Editing a minibinder against an ArsR family regulator

The target is a DNA-binding transcriptional regulator of the ArsR family.

Target sequence: MTTTLTRAQAIEAAIESLDGAFFKALCEPPRVAVLKRVMQLGRADVTEIAAQLPQERSVVSRHLQVLLDAGIVRASKVGRQVFYEVDGPAIIQRLEDILHHTKSITPLCCPGRSS

Starting binder sequence: DDDDFDAFEAFAEYALELAERDRDKRNIVFGAFFLVIFYFALKIRERDDDDDDDERERLRRRLERFLRRFRRRLRRLGMPFAQDVAEFLFALLD

The two are predicted to dock like this:
Amino acid sequence: MTTTLTRAQAIEAAIESLDGAFFKALCEPPRVAVLKRVMQLGRADVTEIAAQLPQERSVVSRHLQVLLDAGIVRASKVGRQVFYEVDGPAIIQRLEDILHHTKSITPLCCPGRSS
Amino acid sequence: DDDDFDAFEAFAEYALELAERDRDKRNIVFGAFFLVIFYFALKIRERDDDDDDDERERLRRRLERFLRRFRRRLRRLGMPFAQDVAEFLFALLD
Repeated sequence: MTTTLTRAQAIEAAIESLDGAFFKALCEPPRVAVLKRVMQLGRADVTEIAAQLPQERSVVSRHLQVLLDAGIVRASKVGRQVFYEVDGPAIIQRLEDILHHTKSITPLCCPGRSS
Repeated sequence: DDDDFDAFEAFAEYALELAERDRDKRNIVFGAFFLVIFYFALKIRERDDDDDDDERERLRRRLERFLRRFRRRLRRLGMPFAQDVAEFLFALLD
């Protein structure tokens, strides 16, 4: 007899571990389009990022701020310009942290498969 | 490791079922699929380091089957970009 969590409770706990600003920042298609553009350019200012997107420059700037606040992009100043780039190491570290937390719950949600 | 893949894949399917009932859960299913793809990408990269080309290809095909299995359901939820996520994560880990 038995455990502190049912299968359903373990699943809900794993879902809660995914509920945060990181994935909320990434689950909007127009913001993903901005992120893809930054990745393609490597390092770029808002004007360069917006040039090939259907979104207005001011909208792109707001998406970049959300990505910045979530730690997905980083900003640097060169002279008077602000350049954005994907913060690969920060993304990887965040995903590894989430993954480790989620893995600790997974045996409860799928009993009888792993120890 | 195959038990871990099974568990993550089952979790992603459950998250998808929740989002099909409650559109406010879309970020959760997005996160679940993002995380599963990340796990595959890490394990595939580990096989590069081990020079295990057969296992790397097996894992890559398993990921392709996983994404194909859910493609239409994700598209109906307004999340047709699962392949884009995979490309992004593989490029990120390069």

All structures and effects on binding described here come from computation, and none has been measured.

The first candidate makes the edits D3E, D6E, F30W and L35K in the starting binder, which serves as the baseline until something improves on it. It is predicted to bind much more weakly. Binder L35 lies against target L18, I98, L99 and T102. Lysine hydrogen-bonds to T102 but leaves L18 and I98, and bringing a charge into this greasy patch is probably costly. The new tryptophan hydrogen-bonds to the backbone of target L26 but loses contact with target F23. The acidic positions hardly reach the target, so suspicion falls on the other two edits.

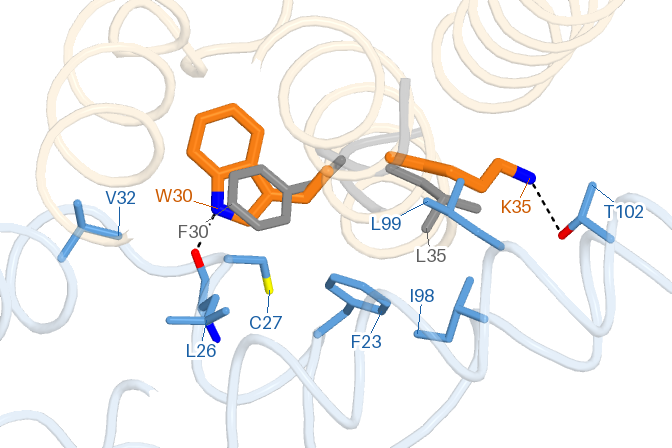
Binder edits L35K and F30W near target F23, L26, I98, L99 and T102, with old side chains gray, new ones orange and target residues blue. Only one of the repeated predictions is pictured each time, with dashes for its possible hydrogen bonds; the description keeps to bonds found in a majority of the models.

The next candidate pairs A7N with L89F and is disfavored by the calculation. Asparagine, like the alanine before it, only skims the target around T106. In the binder's fourth helix, phenylalanine turns a glancing contact with target L95 into a firm one. These contacts do not explain the setback, and neither edit is carried forward.

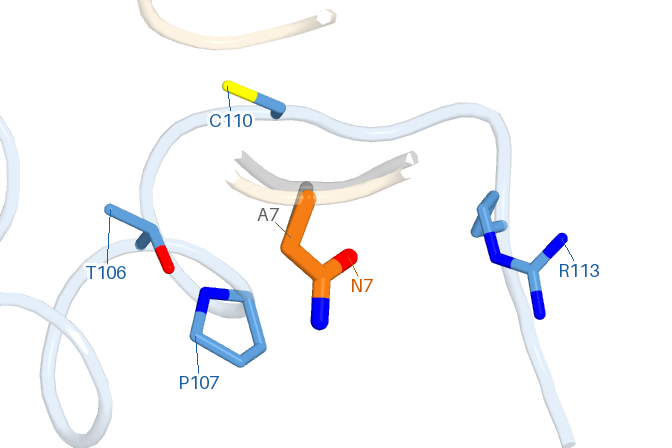
Binder edit A7N beside target T106, P107, C110 and R113.

With Y14M and L92A, the binder comes out behind in the prediction. Methionine keeps the tyrosine's contact with target I11 and adds C110. Binder L92, however, rests against target G88, I91 and I92, and alanine only grazes the last of these. The short side chain plausibly leaves this hydrophobic surface underfilled, although the effects of the two edits cannot be separated.

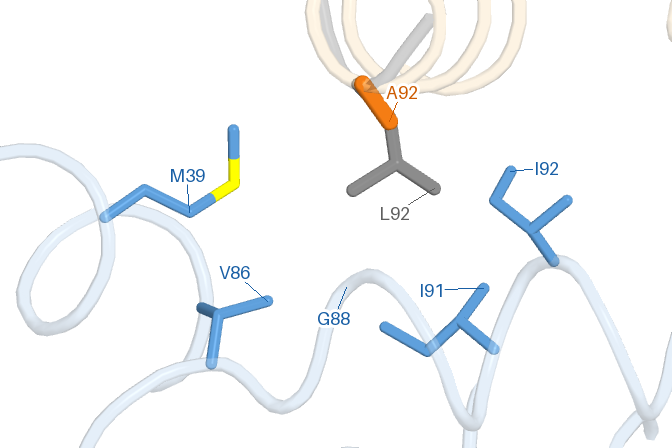
Binder edit L92A with target G88, I91 and I92.

A10G and D84Q together leave predicted binding about the same. Glycine gives up a faint contact with target C110, while neutral glutamine loses the aspartate's salt bridge to target K36. That charge pair appears dispensable, perhaps because water competes well for charged groups. The baseline is unchanged.

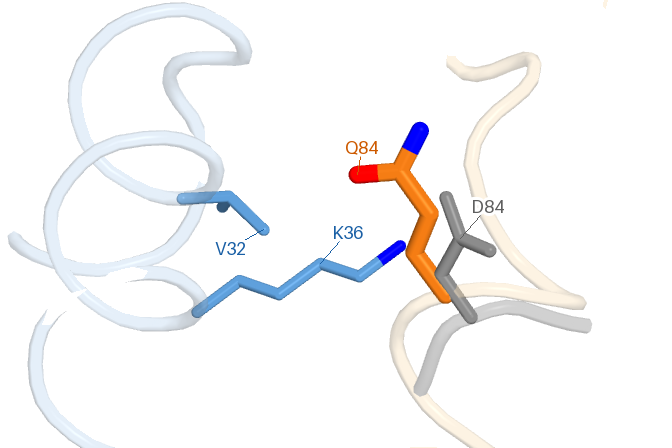
Binder edit D84Q near target V32 and K36.

A candidate bearing F30D and F81Y is far less likely to bind, by the model. Binder F30, in the second helix, covers target F23, L26 and C27, whereas aspartate reaches only C27. Replacing a nonpolar ring with a carboxylate probably sacrifices hydrophobic burial and makes it costly to shed water. The tyrosine may share the blame, since it sits more loosely against target P29 than the phenylalanine does.

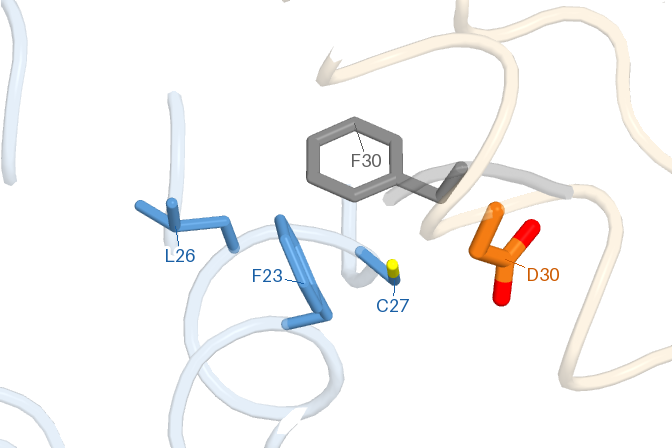
Binder edit F30D facing target F23, L26 and C27.

The calculation finds little to choose between the baseline and a candidate with F8W and L35I. Tryptophan meets the same target residues as phenylalanine: L99, T102 and K103. Isoleucine keeps target I98 and L99 and trades L18 and T102 for F23. Unlike lysine, it preserves both the size and the nonpolar character of leucine, which may be why it is tolerated. Neither edit is kept.

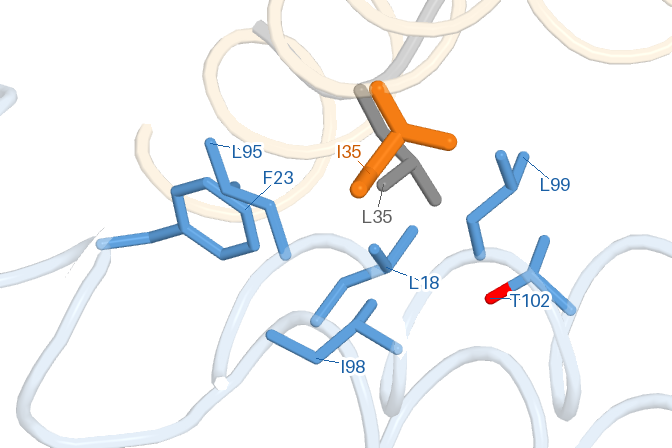
Binder edit L35I among target L18, F23, I98, L99 and T102.

I28L with F30L is predicted to bind more weakly. Leucine at binder position 30 retains the phenylalanine's partners. At position 28, isoleucine spans target I15, L18 and D19, but leucine holds only I15. Moving the branch point one carbon outward seems to spoil the fit, making I28L the likelier cause, though it is not tested alone.

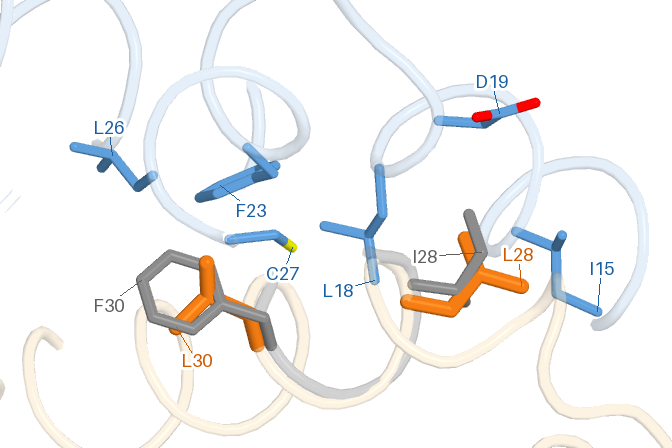
Binder edits F30L and I28L with target I15, L18, D19, F23, L26 and C27.

Combining D4E and L89I makes no real difference to the prediction. The longer glutamate preserves the salt bridge to target K103 while lying less closely against it, and isoleucine drops a marginal contact with target L95. With the charge conserved and so little surface lost, an even result is understandable. The baseline stays.

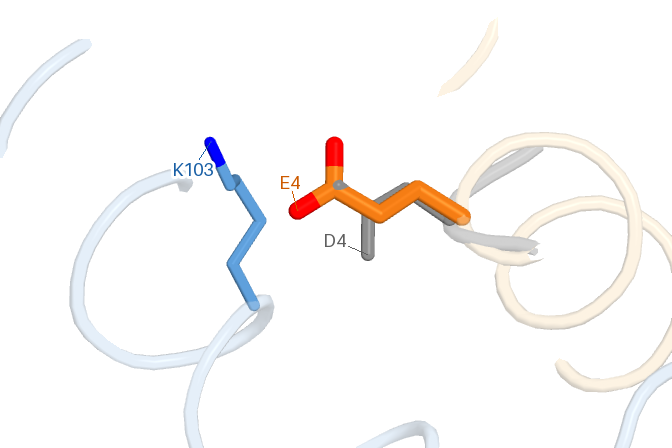
Binder edit D4E beside target K103.

The candidate with D4T and L93W also comes out level in the prediction. Threonine still touches target K103 but cannot form a salt bridge, suggesting that this charge pair, too, is optional. Tryptophan lies against target I92 just as leucine does, and its extra bulk finds no new partner. These edits are left behind.

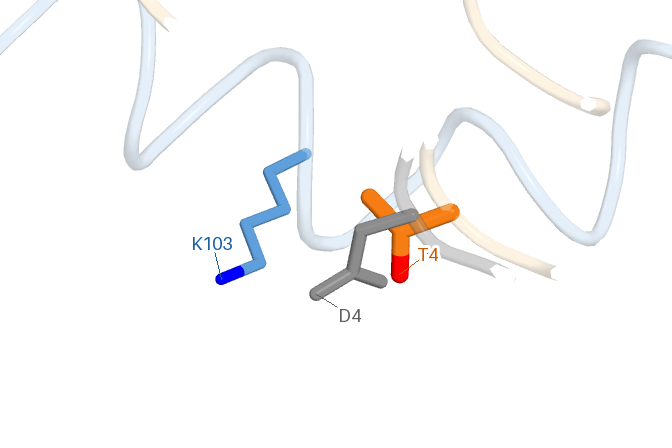
Binder edit D4T beside target K103.

F30I and F34M yield a binder that is about as likely to bind as the baseline, by the model, and are not adopted. Isoleucine keeps target F23, L26 and C27, and methionine keeps target F23, L26 and L95. This patch seems to accept nonpolar side chains without needing an aromatic ring at either position.

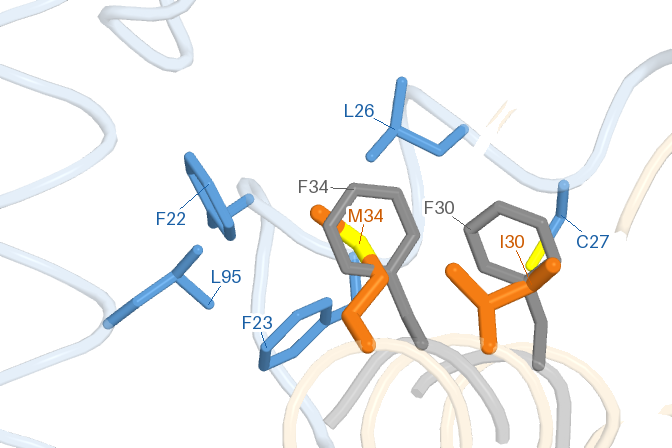
Binder edits F34M and F30I against target F23, L26, C27 and L95.

D6Q plus L92V is neither favored nor disfavored by the calculation, so the baseline holds. Binder position 6 has no lasting contact with either side chain. Valine still reaches target G88, I91 and I92, which alanine largely fails to do. A modest branched side chain is apparently enough at binder position 92.

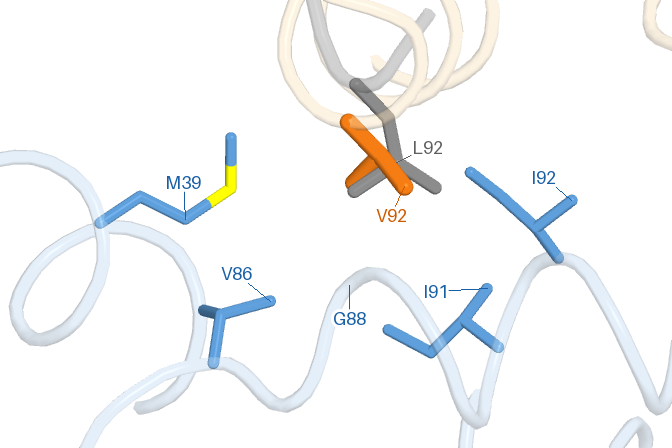
Binder edit L92V with target G88, I91 and I92.

The following candidate brings together F5L, N27H, F34I and F81Q, and is predicted to bind more tightly. Binder F81 simply rests on target P29. Glutamine keeps that contact, reaches target V32 and hydrogen-bonds to the backbone of target L26 and C27, which a phenyl ring cannot do. Histidine preserves the asparagine's hydrogen bond to target D19 and its contact with K24, while nestling closer to D19. Isoleucine at binder position 34 keeps only target F23, and position 5 remains out of contact. Elsewhere, binder P80 and V85 settle against target P29 and V32, while binder F30 and L92 lose some contact. The new hydrogen bonds are an attractive explanation, but the gain belongs to the set. All four edits enter the baseline.

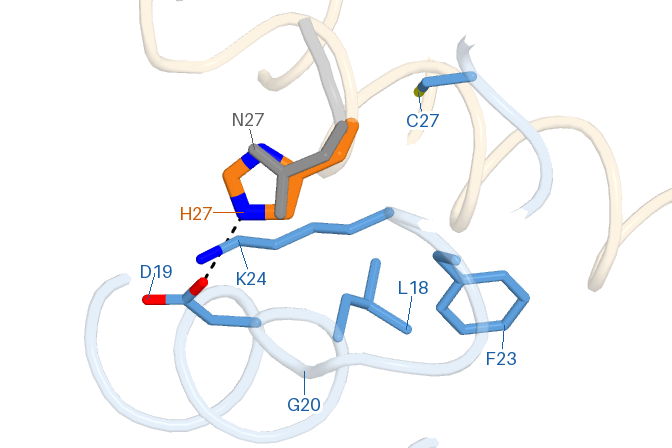
Binder edit N27H near target D19, F23 and K24.

On this baseline, F8L and R26E leave predicted binding essentially unchanged and are not taken up. Binder F8 contacts target L99, T102, K103 and T106, and the smaller leucine keeps only K103, suggesting that the ring's broad coverage is not essential. Binder position 26 merely brushes target C27 whichever charge it carries.

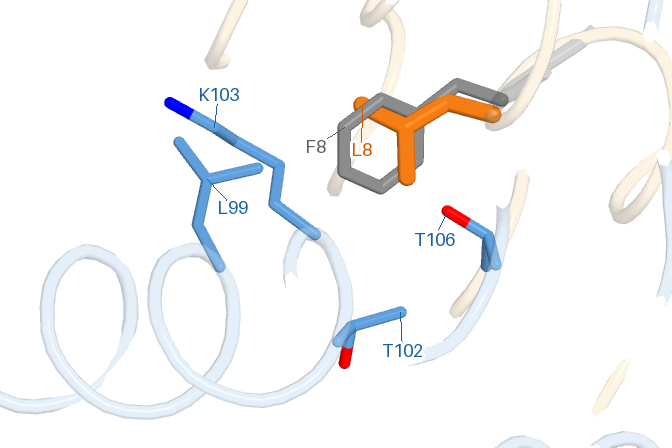
Binder edit F8L near target L99, T102, K103 and T106.

Another candidate combines A7N with F8L and comes out ahead in the prediction. Asparagine retains the alanine's contact with target T106 and adds a hydrogen bond to the backbone of target G112, while leucine now rests on target L99 alone. The added bond may account for the gain. It is absent when A7N accompanies L89F on the starting binder, a disfavored pairing, so the asparagine's value seems to depend on its surroundings. Both edits join the baseline.

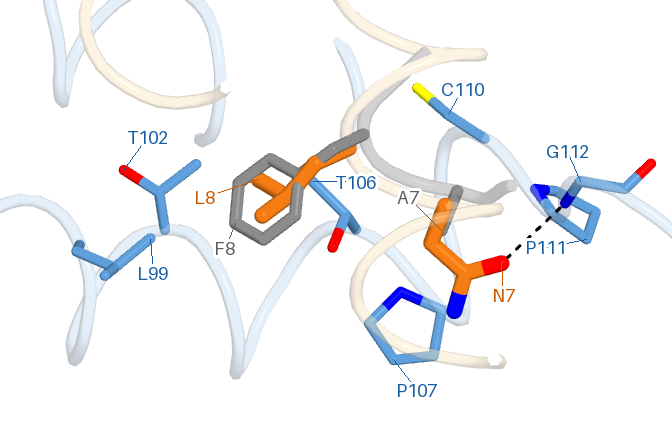
Binder edits F8L and A7N with target L99, T106, P107 and G112.

A15M together with M79L is favored by the calculation. Alanine at binder position 15 makes no lasting contact, whereas the longer methionine reaches target I15. In a binder loop, leucine sits firmly against target C27, which M79 only grazes. Each edit adds nonpolar contact, and together they seem to outweigh the contacts that binder A10 and F11 lose with target C110 and I15, respectively. The baseline takes both.

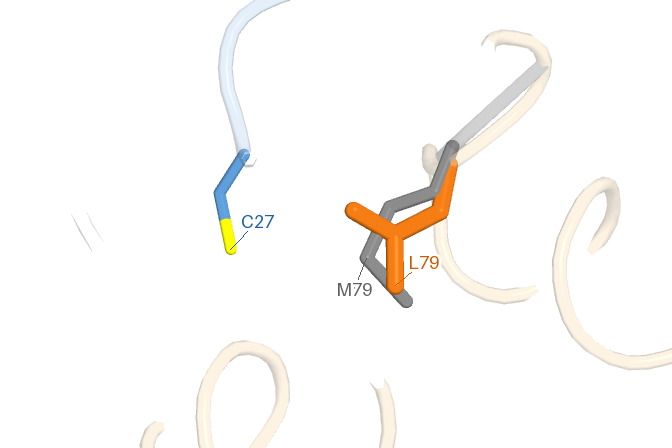
Binder edit M79L beside target C27.

The edits N7A, L8F, H27N and Q81F restore four starting residues, and this candidate is less likely to bind, by the model. Alanine loses the hydrogen bond to the backbone of target G112. Phenylalanine at binder position 81 loses those to target L26 and C27 and no longer stays in contact at all. Asparagine still bonds to target D19, and binder F8 regains target T102. The result supports a role for the backbone hydrogen bonds without isolating any of them, and the baseline keeps its residues.

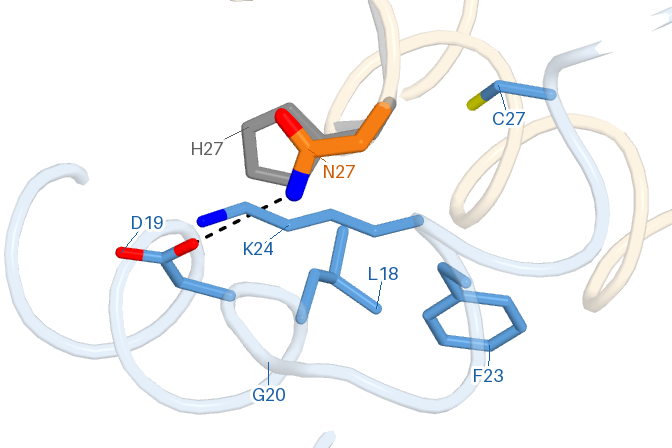
Binder edit H27N near target D19, F23 and K24.

A candidate with A10F, H27K, F30W and F38I is strongly disfavored by the calculation. The model cannot place it reliably on the target, so its new contacts are unknown. In the baseline, binder H27 bonds to target D19, binder F30 lies against target L26 and C27, and binder F38 spans target I92, L95, E96 and L99. Several contact sites thus change at once, and no single cause can be named. F30W also appears in the first candidate, which makes it suspect.

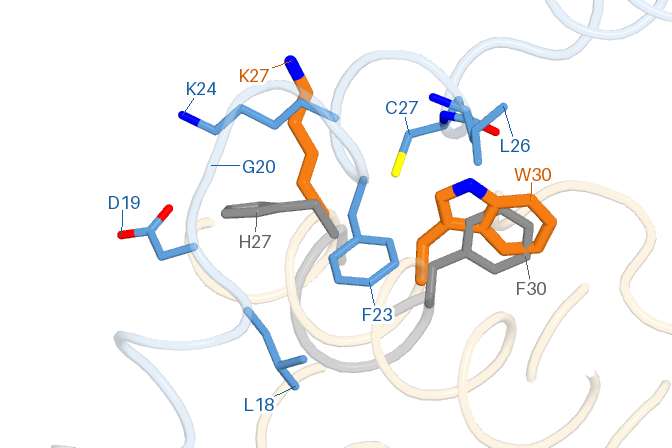
Binder edits H27K and F30W, overlaid on the baseline's pose, with target D19, K24, L26 and C27.

With L18V, R26D, L35F and Y39M, the binder falls far behind in the prediction. Phenylalanine at binder position 35 stays in the hydrophobic patch but exchanges target T102 for L95, and methionine keeps target L99 while losing K103. Valine gives up a faint contact with target I15, and aspartate, like arginine, only skims target C27. Binder L8 and F11 also lose target K103 and T102, respectively. The ring may be too bulky where leucine and isoleucine fit, but the contacts only partly explain so large a drop. The baseline stands.

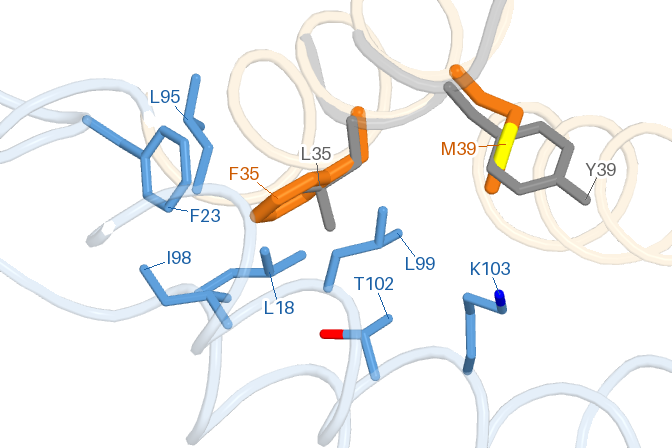
Binder edits L35F and Y39M with target L18, F23, L95, L99, T102 and K103.

The best design overall carries F5L, A7N, F8L, A15M, N27H, F34I, M79L and F81Q. It is predicted to bind much more tightly than the starting binder, and its interface is modelled with confidence.

Final binder sequence: DDDDLDNLEAFAEYMLELAERDRDKRHIVFGAFILVIFYFALKIRERDDDDDDDERERLRRRLERFLRRFRRRLRRLGLPQAQDVAEFLFALLD

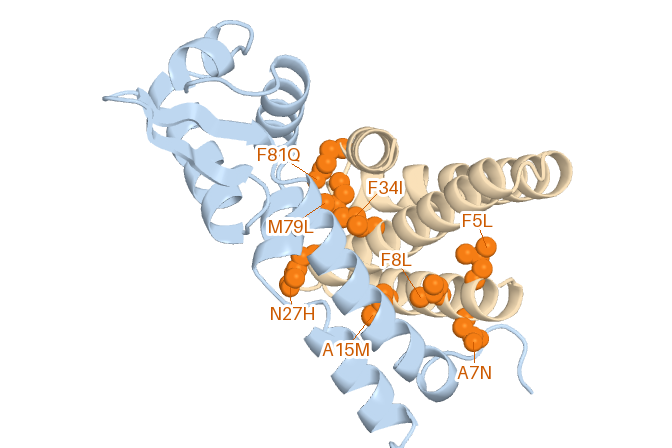
The whole final complex, with the target pale blue, the binder pale orange and side chains that differ from the start shown as orange spheres.

For this target, the predictions favor a hydrophobic center supplied largely by the binder's second helix: isoleucine at 28 against target I15 and L18, phenylalanine or isoleucine at 30 against target L26 and C27, and leucine or isoleucine at 35 against target I98 and L99. Binder F11, F38 and F88 provide broad aromatic contact, though their individual worth is untested. Methionine at binder position 15 and leucine at 79 extend the nonpolar surface, and leucine or valine suits 92.

Around this center, the predictions favor neutral hydrogen-bonding side chains: glutamine at binder position 81 for the backbone of target L26 and C27, histidine at 27 for target D19 and, in the right setting, asparagine at 7 for the backbone of target G112. The salt bridges to target K36 and K103 each appear optional. With the caution that every edit is tested in company, the changes to avoid in the binder are aspartate or tryptophan at 30, lysine or phenylalanine at 35, leucine at 28 and alanine at 92.